Mutations in a nanobody against a Streptomyces Ig-like protein

The target is the Ig-like domain-containing protein from Streptomyces capillispiralis: MRGVSASGVRAAVLARGTAWGSEVTLELSGVRGPLECTLTAVTSGGAREALLKWKVPAQGWGVPGSSKERLVTMTGTSVTPEDITGYIIATTAGKTLLTLDRADSPG

The starting nanobody, numbered sequentially along its chain, is: QVQLQESGGGLVQAGGSLRLSCKASGITVRNYLMTWYRQAPGKERELVALITEKGKINTVDSVKGRFTISRDNVQNTVYLEMNNLKPEDTAVYYCNAFLWSIFRGYWGQGTQVTVSS

Structure prediction before any mutation:
């Protein structure tokens, strides 16, 4: 799943199936800090599963004036890839930065 | 190697128009997420408009109806047409080219737009 927000936040999230669930890889750009963000999976039943939390440095990633192009990080979940219908990238203060939906993703 | 060259900035009176160009070399703009950003003195950089590799366009509300992004794949150039310019549009405007397959972006040097009242 990949998308860009109207504010220019760009993300790609890949869920790869494993014997125990999914390996989830996040690539993120277009975010300036300082702030703290979360990645949450949305499942087919509408449930949300917290996957990752990270700090965004003041210079940010993939924004003018930053020396850093992107965040690349990964985690695991017991949720299978087919049960994940979307992702939410938000600040810990509760502001949604980008929503990814399987219906909006190519392929 | 990869270069983005912004041009078309300058001084214009309020209500006027400008067209910014972002000419690319070393990449094919058709395959890239192309974005215009701007930064006013003492302010955060902000997105103005983007066009995706699939041709989807988003513009921020503050310039919607006044600014239009477009792409010319023959000239390998992206444009920002700015109409009904206001003093608050005064900023350095930057072009960015982003490729999803390698999750990497490239920046231009910027072009100054100054709108006098």
């Amino acid at each position: 799943m990949r998308g860009v927000s109207a504010s220019g936040v760009r993300a790609a999230v890949l869920a790869r199936g494993t014997a125990w669930g999914s390996e989830v890889t996040l690539e993120l750009s277009g975010v300036r800090g300082p702030l703290e963000c979360t990645l949450t999976a949305v499942t087919s039943g509408g449930a949300r599963e917290a996957l990752l939390k990270w700090k965004v440095p003041a210079q940010g990633w993939g924004v003018p004036g930053s020396s850093k192009e992107r965040l690349v990080t990964m985690t695991g979940t017991s949720v299978t890839p087919e049960d994940i219908t979307g992702y939410i990238i938000a600040t810990t203060a509760g502001k949604t930065l980008l929503t990814l939906d399987r219906a909006d993703s190519p392929g | 190697q990869v270069q983005l060259q912004e041009s078309g900035g300058g001084l214009v009176q309020a209500g006027g128009s400008l067209r910014l160009s972002c000419k690319a070399s070393g990449i094919t703009v058709r395959n890239y997420l192309m974005t215009w950003y701007r930064q006013a003195p003492g302010k955060e950089r902000e997105l103005v408009a983007l066009i995706t590799e699939k041709g989807k366009i988003n513009t921020v509300d503050s310039v919607k109806g006044r600014f239009t992004i477009s792409r010319d794949n023959v000239q390998n150039t992206v444009y920002l047409e700015m109409n009904n310019l206001k003093p608050e549009d005064t900023a350095v405007y930057y072009c960015n080219a982003f490729l999803w397959s390698i999750f990497r972006g490239y920046w231009g040097q910027g072009t100054q737009v100054t709108v006098s009242s």

All structures and binding outcomes here are computed predictions, not measurements.

The first variant carries F103L in the binder's CDR3 and is predicted to bind far more weakly than the starting design. F103 lies against target R10, A11, A12, E27, L28, S29 and R70, mostly strand residues. With leucine, the nanobody can no longer be placed reliably. Leucine is hydrophobic but smaller and not flat, so greasiness alone seems insufficient for this patch. The starting design remains the incumbent.

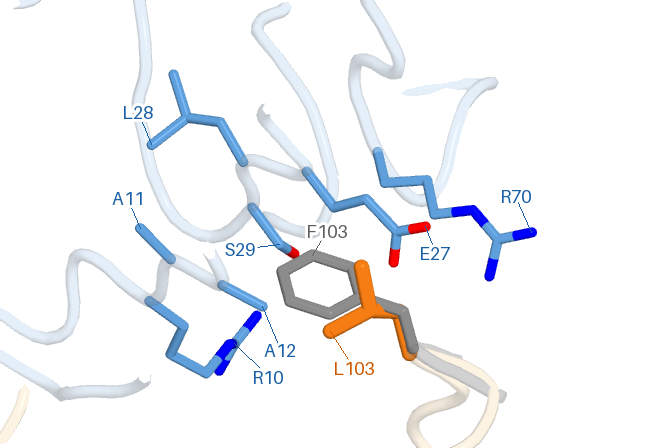
F103L with target R10, A11, A12, E27, L28, S29 and R70, showing the old side chain in gray, the new one in orange and target residues in blue. Throughout, dashed lines are the polar contacts of just the one model drawn; the text counts only contacts that most of the models share.

F98R, also in CDR3, is predicted to weaken binding severely. The original ring rests against target R10, and the arginine variant has no dependable docking geometry. An aromatic face is a good partner for an arginine, so the likely trouble is that this partner has been exchanged for a like charge.

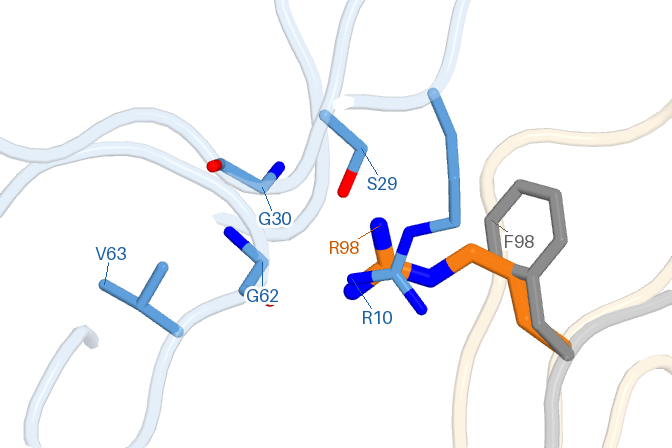
F98R laid onto the earlier design's pose, with target R10, S29, G30, G62 and V63.

The F103R variant is a much poorer predicted binder than the incumbent. Arginine could in principle pair with target E27, but the patch that the phenyl ring covers also includes target R10 and R70. Repulsion and the loss of the ring may both contribute, though the modelled complex is too uncertain to tell.

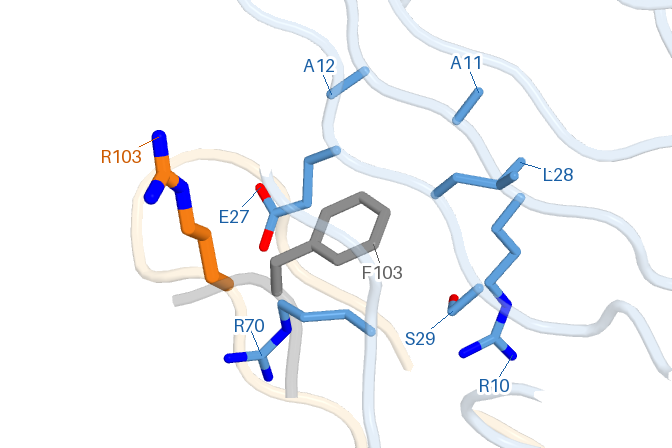
F103R among target R10, A11, A12, E27, L28, S29 and R70.

With G105D, further along CDR3, predicted binding is essentially unchanged. The glycine only grazes target E69, whereas the aspartate reaches target R10 and forms a salt bridge, and binder W100 picks up contact with target A12. Perhaps the cost of desolvating the carboxylate or losing glycine's backbone freedom cancels the gain. The mutation is not carried forward.

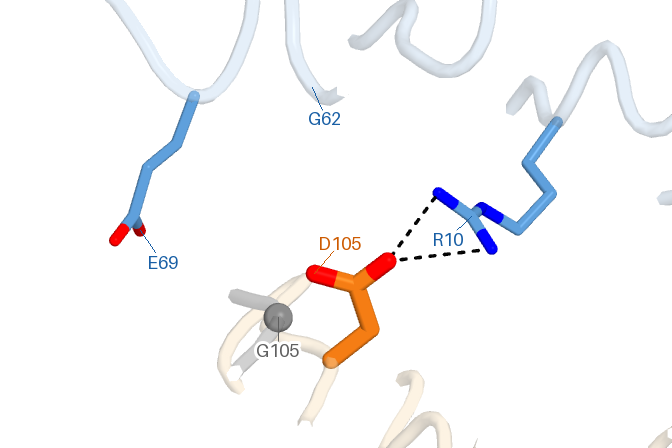
G105D with target R10, G62 and E69.

F103I is predicted to destabilize the complex greatly. The ring's broad contact across the target strands gives way to an arrangement that cannot be trusted. Isoleucine branches close to the backbone and leucine further out, yet both fare badly, which suggests that an aliphatic chain of this size cannot stand in for the flat ring.

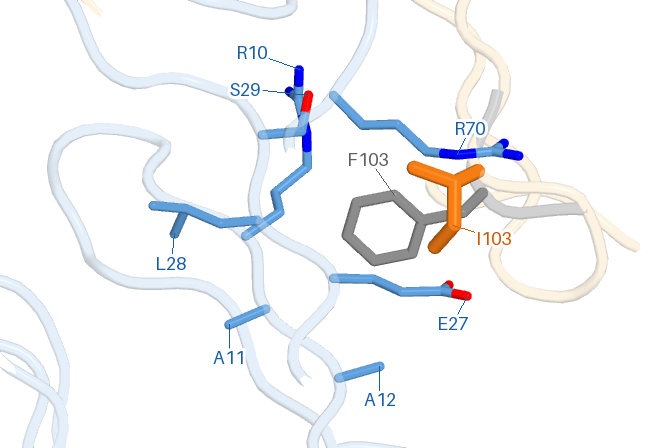
F103I shown with target R10, A11, A12, E27, L28, S29 and R70.

Predicted binding is reduced by F103W, though less drastically than by the earlier replacements at this position. Tryptophan retains an aromatic face to offer the patch around target A12 and E27, which may soften the loss. Even so, the binder's position becomes uncertain, and the incumbent keeps its phenylalanine.

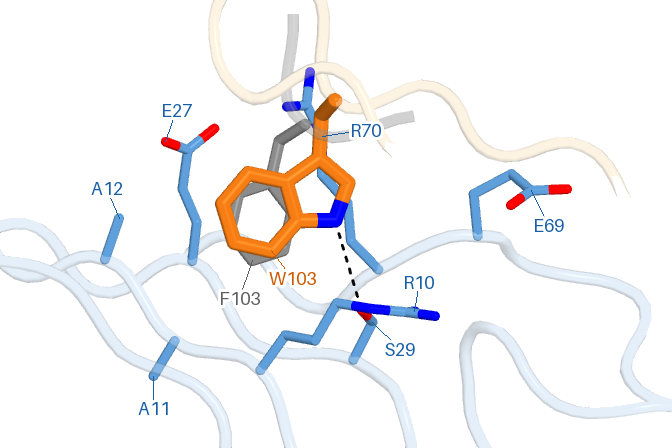
F103W with target R10, A11, A12, E27, S29, E69 and R70.

In CDR2, K54I leaves predicted binding about where it was. Neither the lysine nor the isoleucine makes lasting contact with the target. Trading a charge for a hydrophobic group appears to matter little without a partner across the interface, and K54 stays.

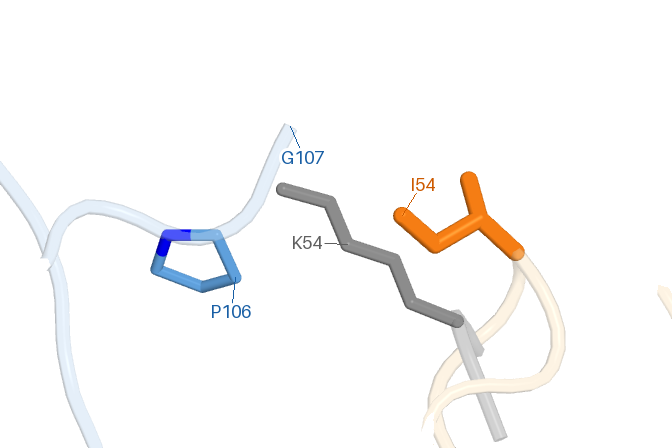
K54I with target P106 and G107.

The CDR1 variant N31D is predicted to bind about as tightly as the incumbent. Position 31 has no consistent target partner as either amide or acid. The target site has several arginines, but the added negative charge engages none of them, and the mutation is not kept.

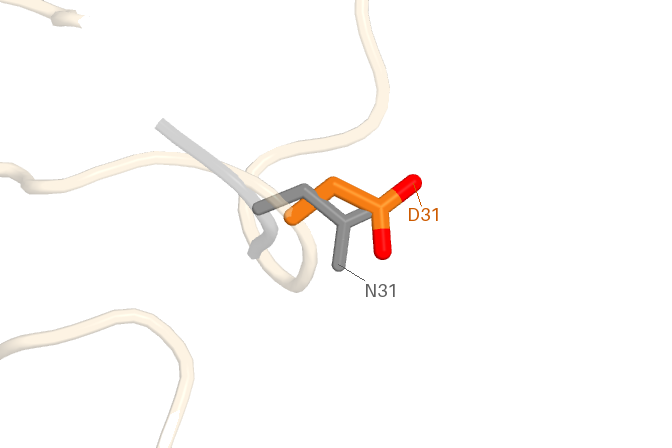
N31D, with no target residue close enough to be drawn.

F98D makes the nanobody a far poorer predicted binder. One might expect aspartate to turn the ring's contact with target R10 into a salt bridge, but no well-defined complex emerges. Since both a positive and a negative replacement do badly, the ring's bulk and surface probably matter more than charge matching.

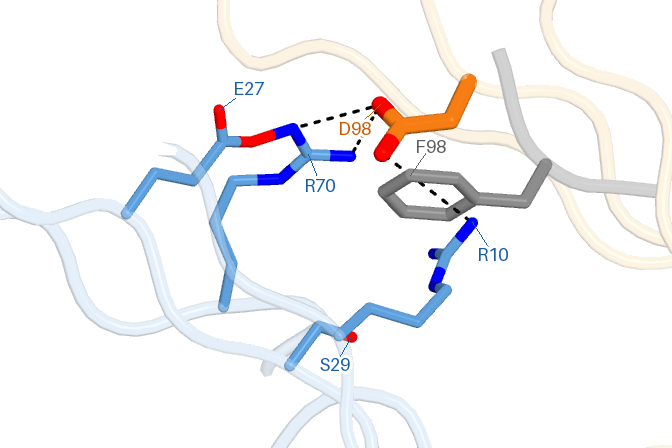
F98D with target R10, E27, S29 and R70.

L50H, in CDR2, is predicted to strengthen binding. The leucine leans on target V4, while the histidine has no persistent contact in this model. The gains appear in the binder's framework, where Y37 and E44 meet target S7 and R45 hydrogen-bonds to the backbone of target G30. Meanwhile binder E53 loses its salt bridge to target R2. The benefit therefore looks indirect, as though the more polar side chain lets the framework settle differently. This variant becomes the incumbent.

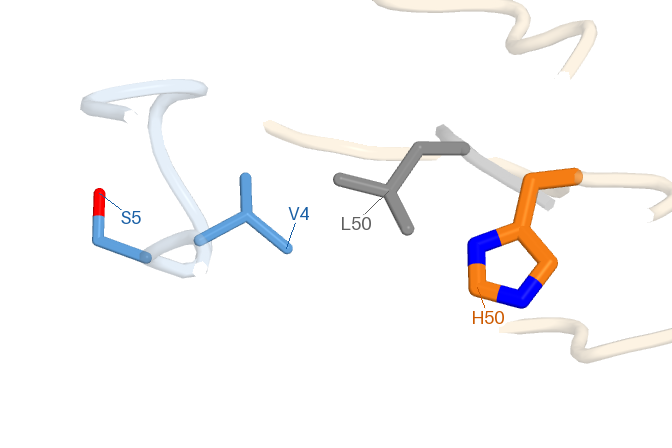
L50H with target V4 and S5.

On the L50H background, G105K is predicted to bind much more weakly. The glycine makes only glancing contact with target E69, a conceivable partner for lysine, but the variant finds no convincing placement. Aspartate here was tolerated and reached target R10, so a side chain as such is allowed. Lysine's length, or its positive charge near that arginine, is the more likely problem.

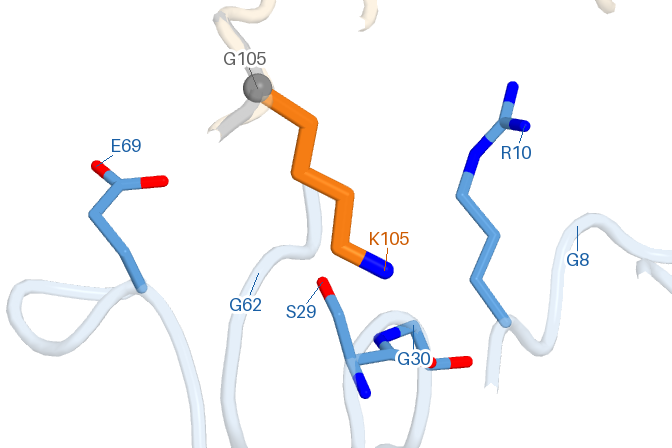
G105K laid onto the earlier design's pose, with target G8, R10, S29, G30, G62 and E69.

When F98D is made alongside H50, predicted binding is again sharply reduced. The incumbent still sets F98 against target R10, and the docking becomes unreliable with aspartate. Whatever L50H contributes, it does not appear to relieve the dependence on this ring.

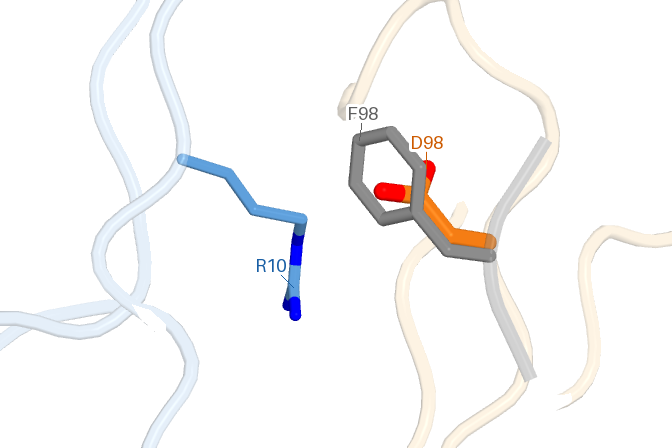
F98D in the L50H background, with target R10.

F98L is predicted to destabilize the complex severely. It replaces the ring beside target R10 without introducing a charge, yet the binder's placement is just as unresolved. Unwanted charge thus cannot be the whole explanation at position 98. The feature missing from arginine, aspartate and leucine alike is an aromatic ring.

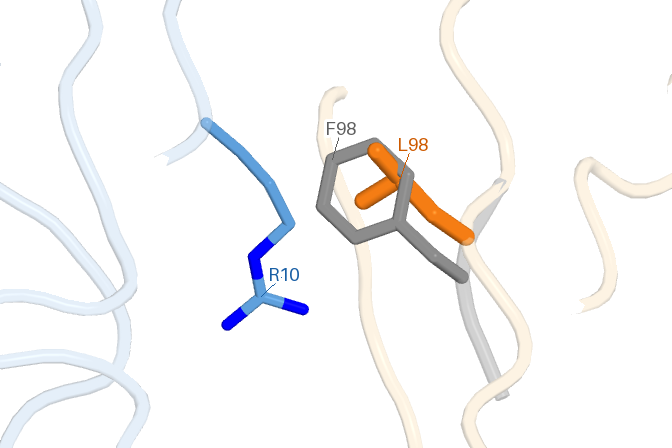
F98L with target R10.

The F103K variant is a far poorer predicted binder than the incumbent. A slender, charged chain replaces the ring that spans the target's R10 to A12 and E27 to S29 segments, and no trustworthy complex results. As with arginine, the prospect of pairing with target E27 seems a poor exchange for that coverage.

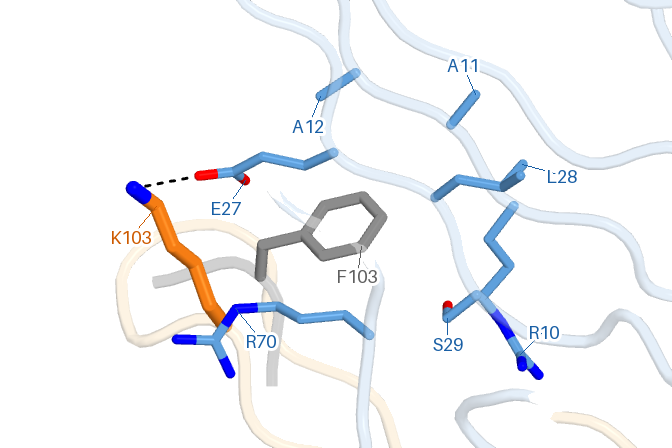
F103K with target R10, A11, A12, E27, L28, S29 and R70.

Y32N, in CDR1, yields a better predicted binder. Neither tyrosine nor asparagine holds a contact with the target, but the nanobody shifts its seat. Neighbouring binder L33 now lies against target V4 and R10, and binder E44 forms a salt bridge with target R32. In exchange, binder Y37 leaves target S7 and G8, and E44 also leaves S7. Removing the bulky ring may let CDR1 present L33 differently, although the contacts do not reveal how the shift arises. Y32N joins L50H in the incumbent.

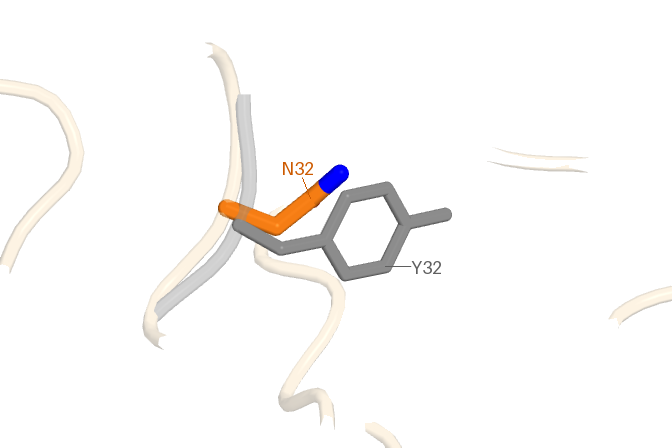
Y32N with the old binder laid onto the new pose and no target residue close enough to be drawn.

In this double mutant, F103W is predicted to weaken binding greatly. This time the complex is defined well enough to inspect. The indole touches the same target residues as the phenyl ring and adds a hydrogen bond to target S29, while binder F98 loses its own contact with that serine. The larger ring may disturb the way the two aromatics share this surface, at a cost that the hydrogen bond does not repay.

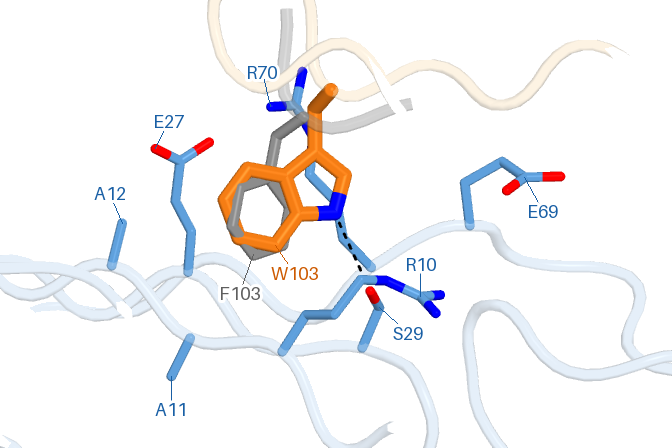
F103W in the double mutant, with target R10, A11, A12, E27, S29, E69 and R70.

With L33Y in CDR1, predicted binding is much reduced. Leucine touches both target V4 and R10, whereas tyrosine keeps only V4. Binder H50, which reaches target V4 in the incumbent, loses that contact, and binder W100 comes away from target R10. A new backbone hydrogen bond from binder I102 to target R70 does not compensate. Tyrosine is probably too large here to let its neighbours sit close to the target.

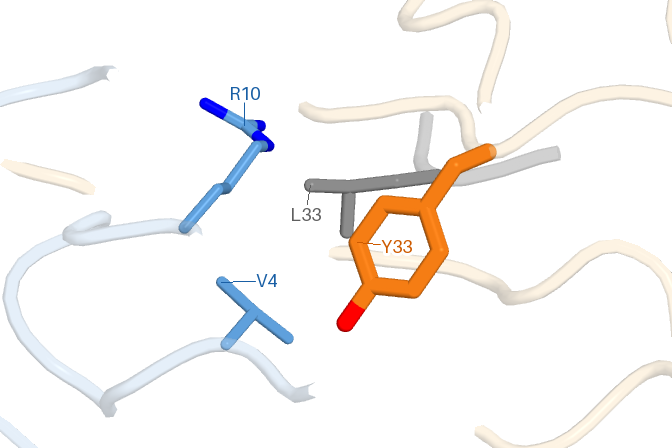
L33Y with target V4 and R10.

F103K, now made in the double mutant, is predicted to bind far more weakly. The lysine does form a salt bridge with target E27 and still touches target R70, but it gives up R10, A11, A12, L28 and S29. Binder F98 also loses target S29. This supports the earlier inference that an ion pair cannot replace the ring's broad fit.

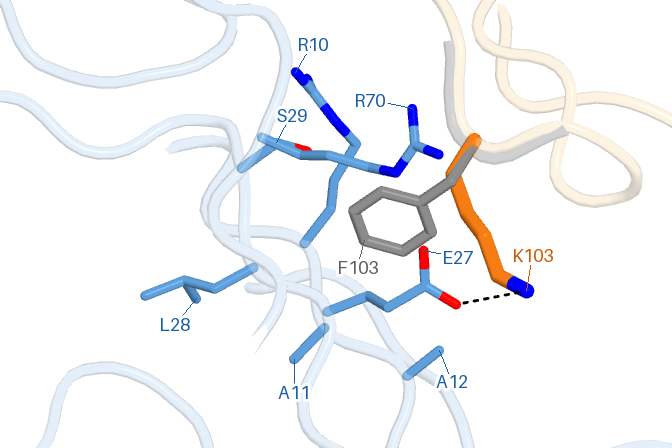
F103K in the double mutant, with target R10, A11, A12, E27, L28, S29 and R70.

F98D on the same background is predicted to destabilize the complex severely. The incumbent's ring contacts both target R10 and S29, and with aspartate the binding geometry is once more indeterminate. The same outcome in every background suggests that the need for F98 survives the changes in how the nanobody sits.

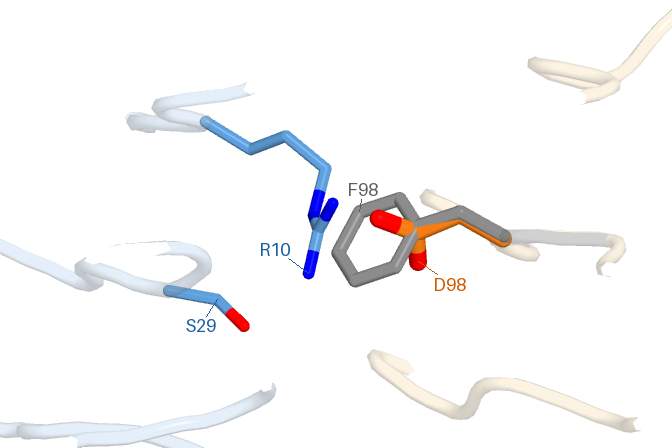
F98D laid onto the earlier design's pose, with target R10 and S29.

The best design overall carries L50H and Y32N, and it is a far better predicted binder than the start, with a confidently modelled interface. Its sequence is: QVQLQESGGGLVQAGGSLRLSCKASGITVRNNLMTWYRQAPGKERELVAHITEKGKINTVDSVKGRFTISRDNVQNTVYLEMNNLKPEDTAVYYCNAFLWSIFRGYWGQGTQVTVSS

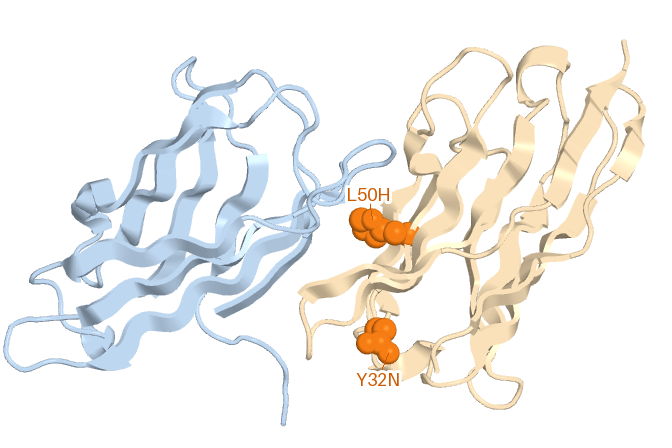
The whole final complex, with the target in pale blue, the binder in pale orange and the side chains changed by L50H and Y32N as orange spheres.

Against this target, the predictions favor a binder built around aromatic side chains in CDR3, gathered about target R10. Binder F103 covers target R10 to A12, E27 to S29 and R70, and binder F98 meets target R10 and S29. Phenylalanine outperforms every replacement tried at both positions. Binder W100 lies on target R2, G3 and R10, though its importance is not tested by mutation. At binder position 33, the predictions prefer leucine, which bridges target V4 and R10, to the larger tyrosine.

Around that centre, the final model has salt bridges from binder E44 to target R32 and from binder E53 to target R2, the latter restored after its earlier loss. Binder H50 contacts target V4 and A6, binder N58 hydrogen-bonds to the backbone of target A6, and the binder's framework residues Y37, R45 and W107 gather against target P64. Histidine at 50 and asparagine at 32 are favored, apparently in part through how the whole nanobody sits.

The predictions argue against aliphatic or charged replacements at binder positions 98 and 103, larger rings at 33 and 103, and lysine at 105. They show no benefit from the charge changes at 31 and 54, or from an added salt bridge at 105. They favor keeping the close aromatic fit around target R10 and seeking gains in the nearby CDR1 and CDR2 positions that may adjust it.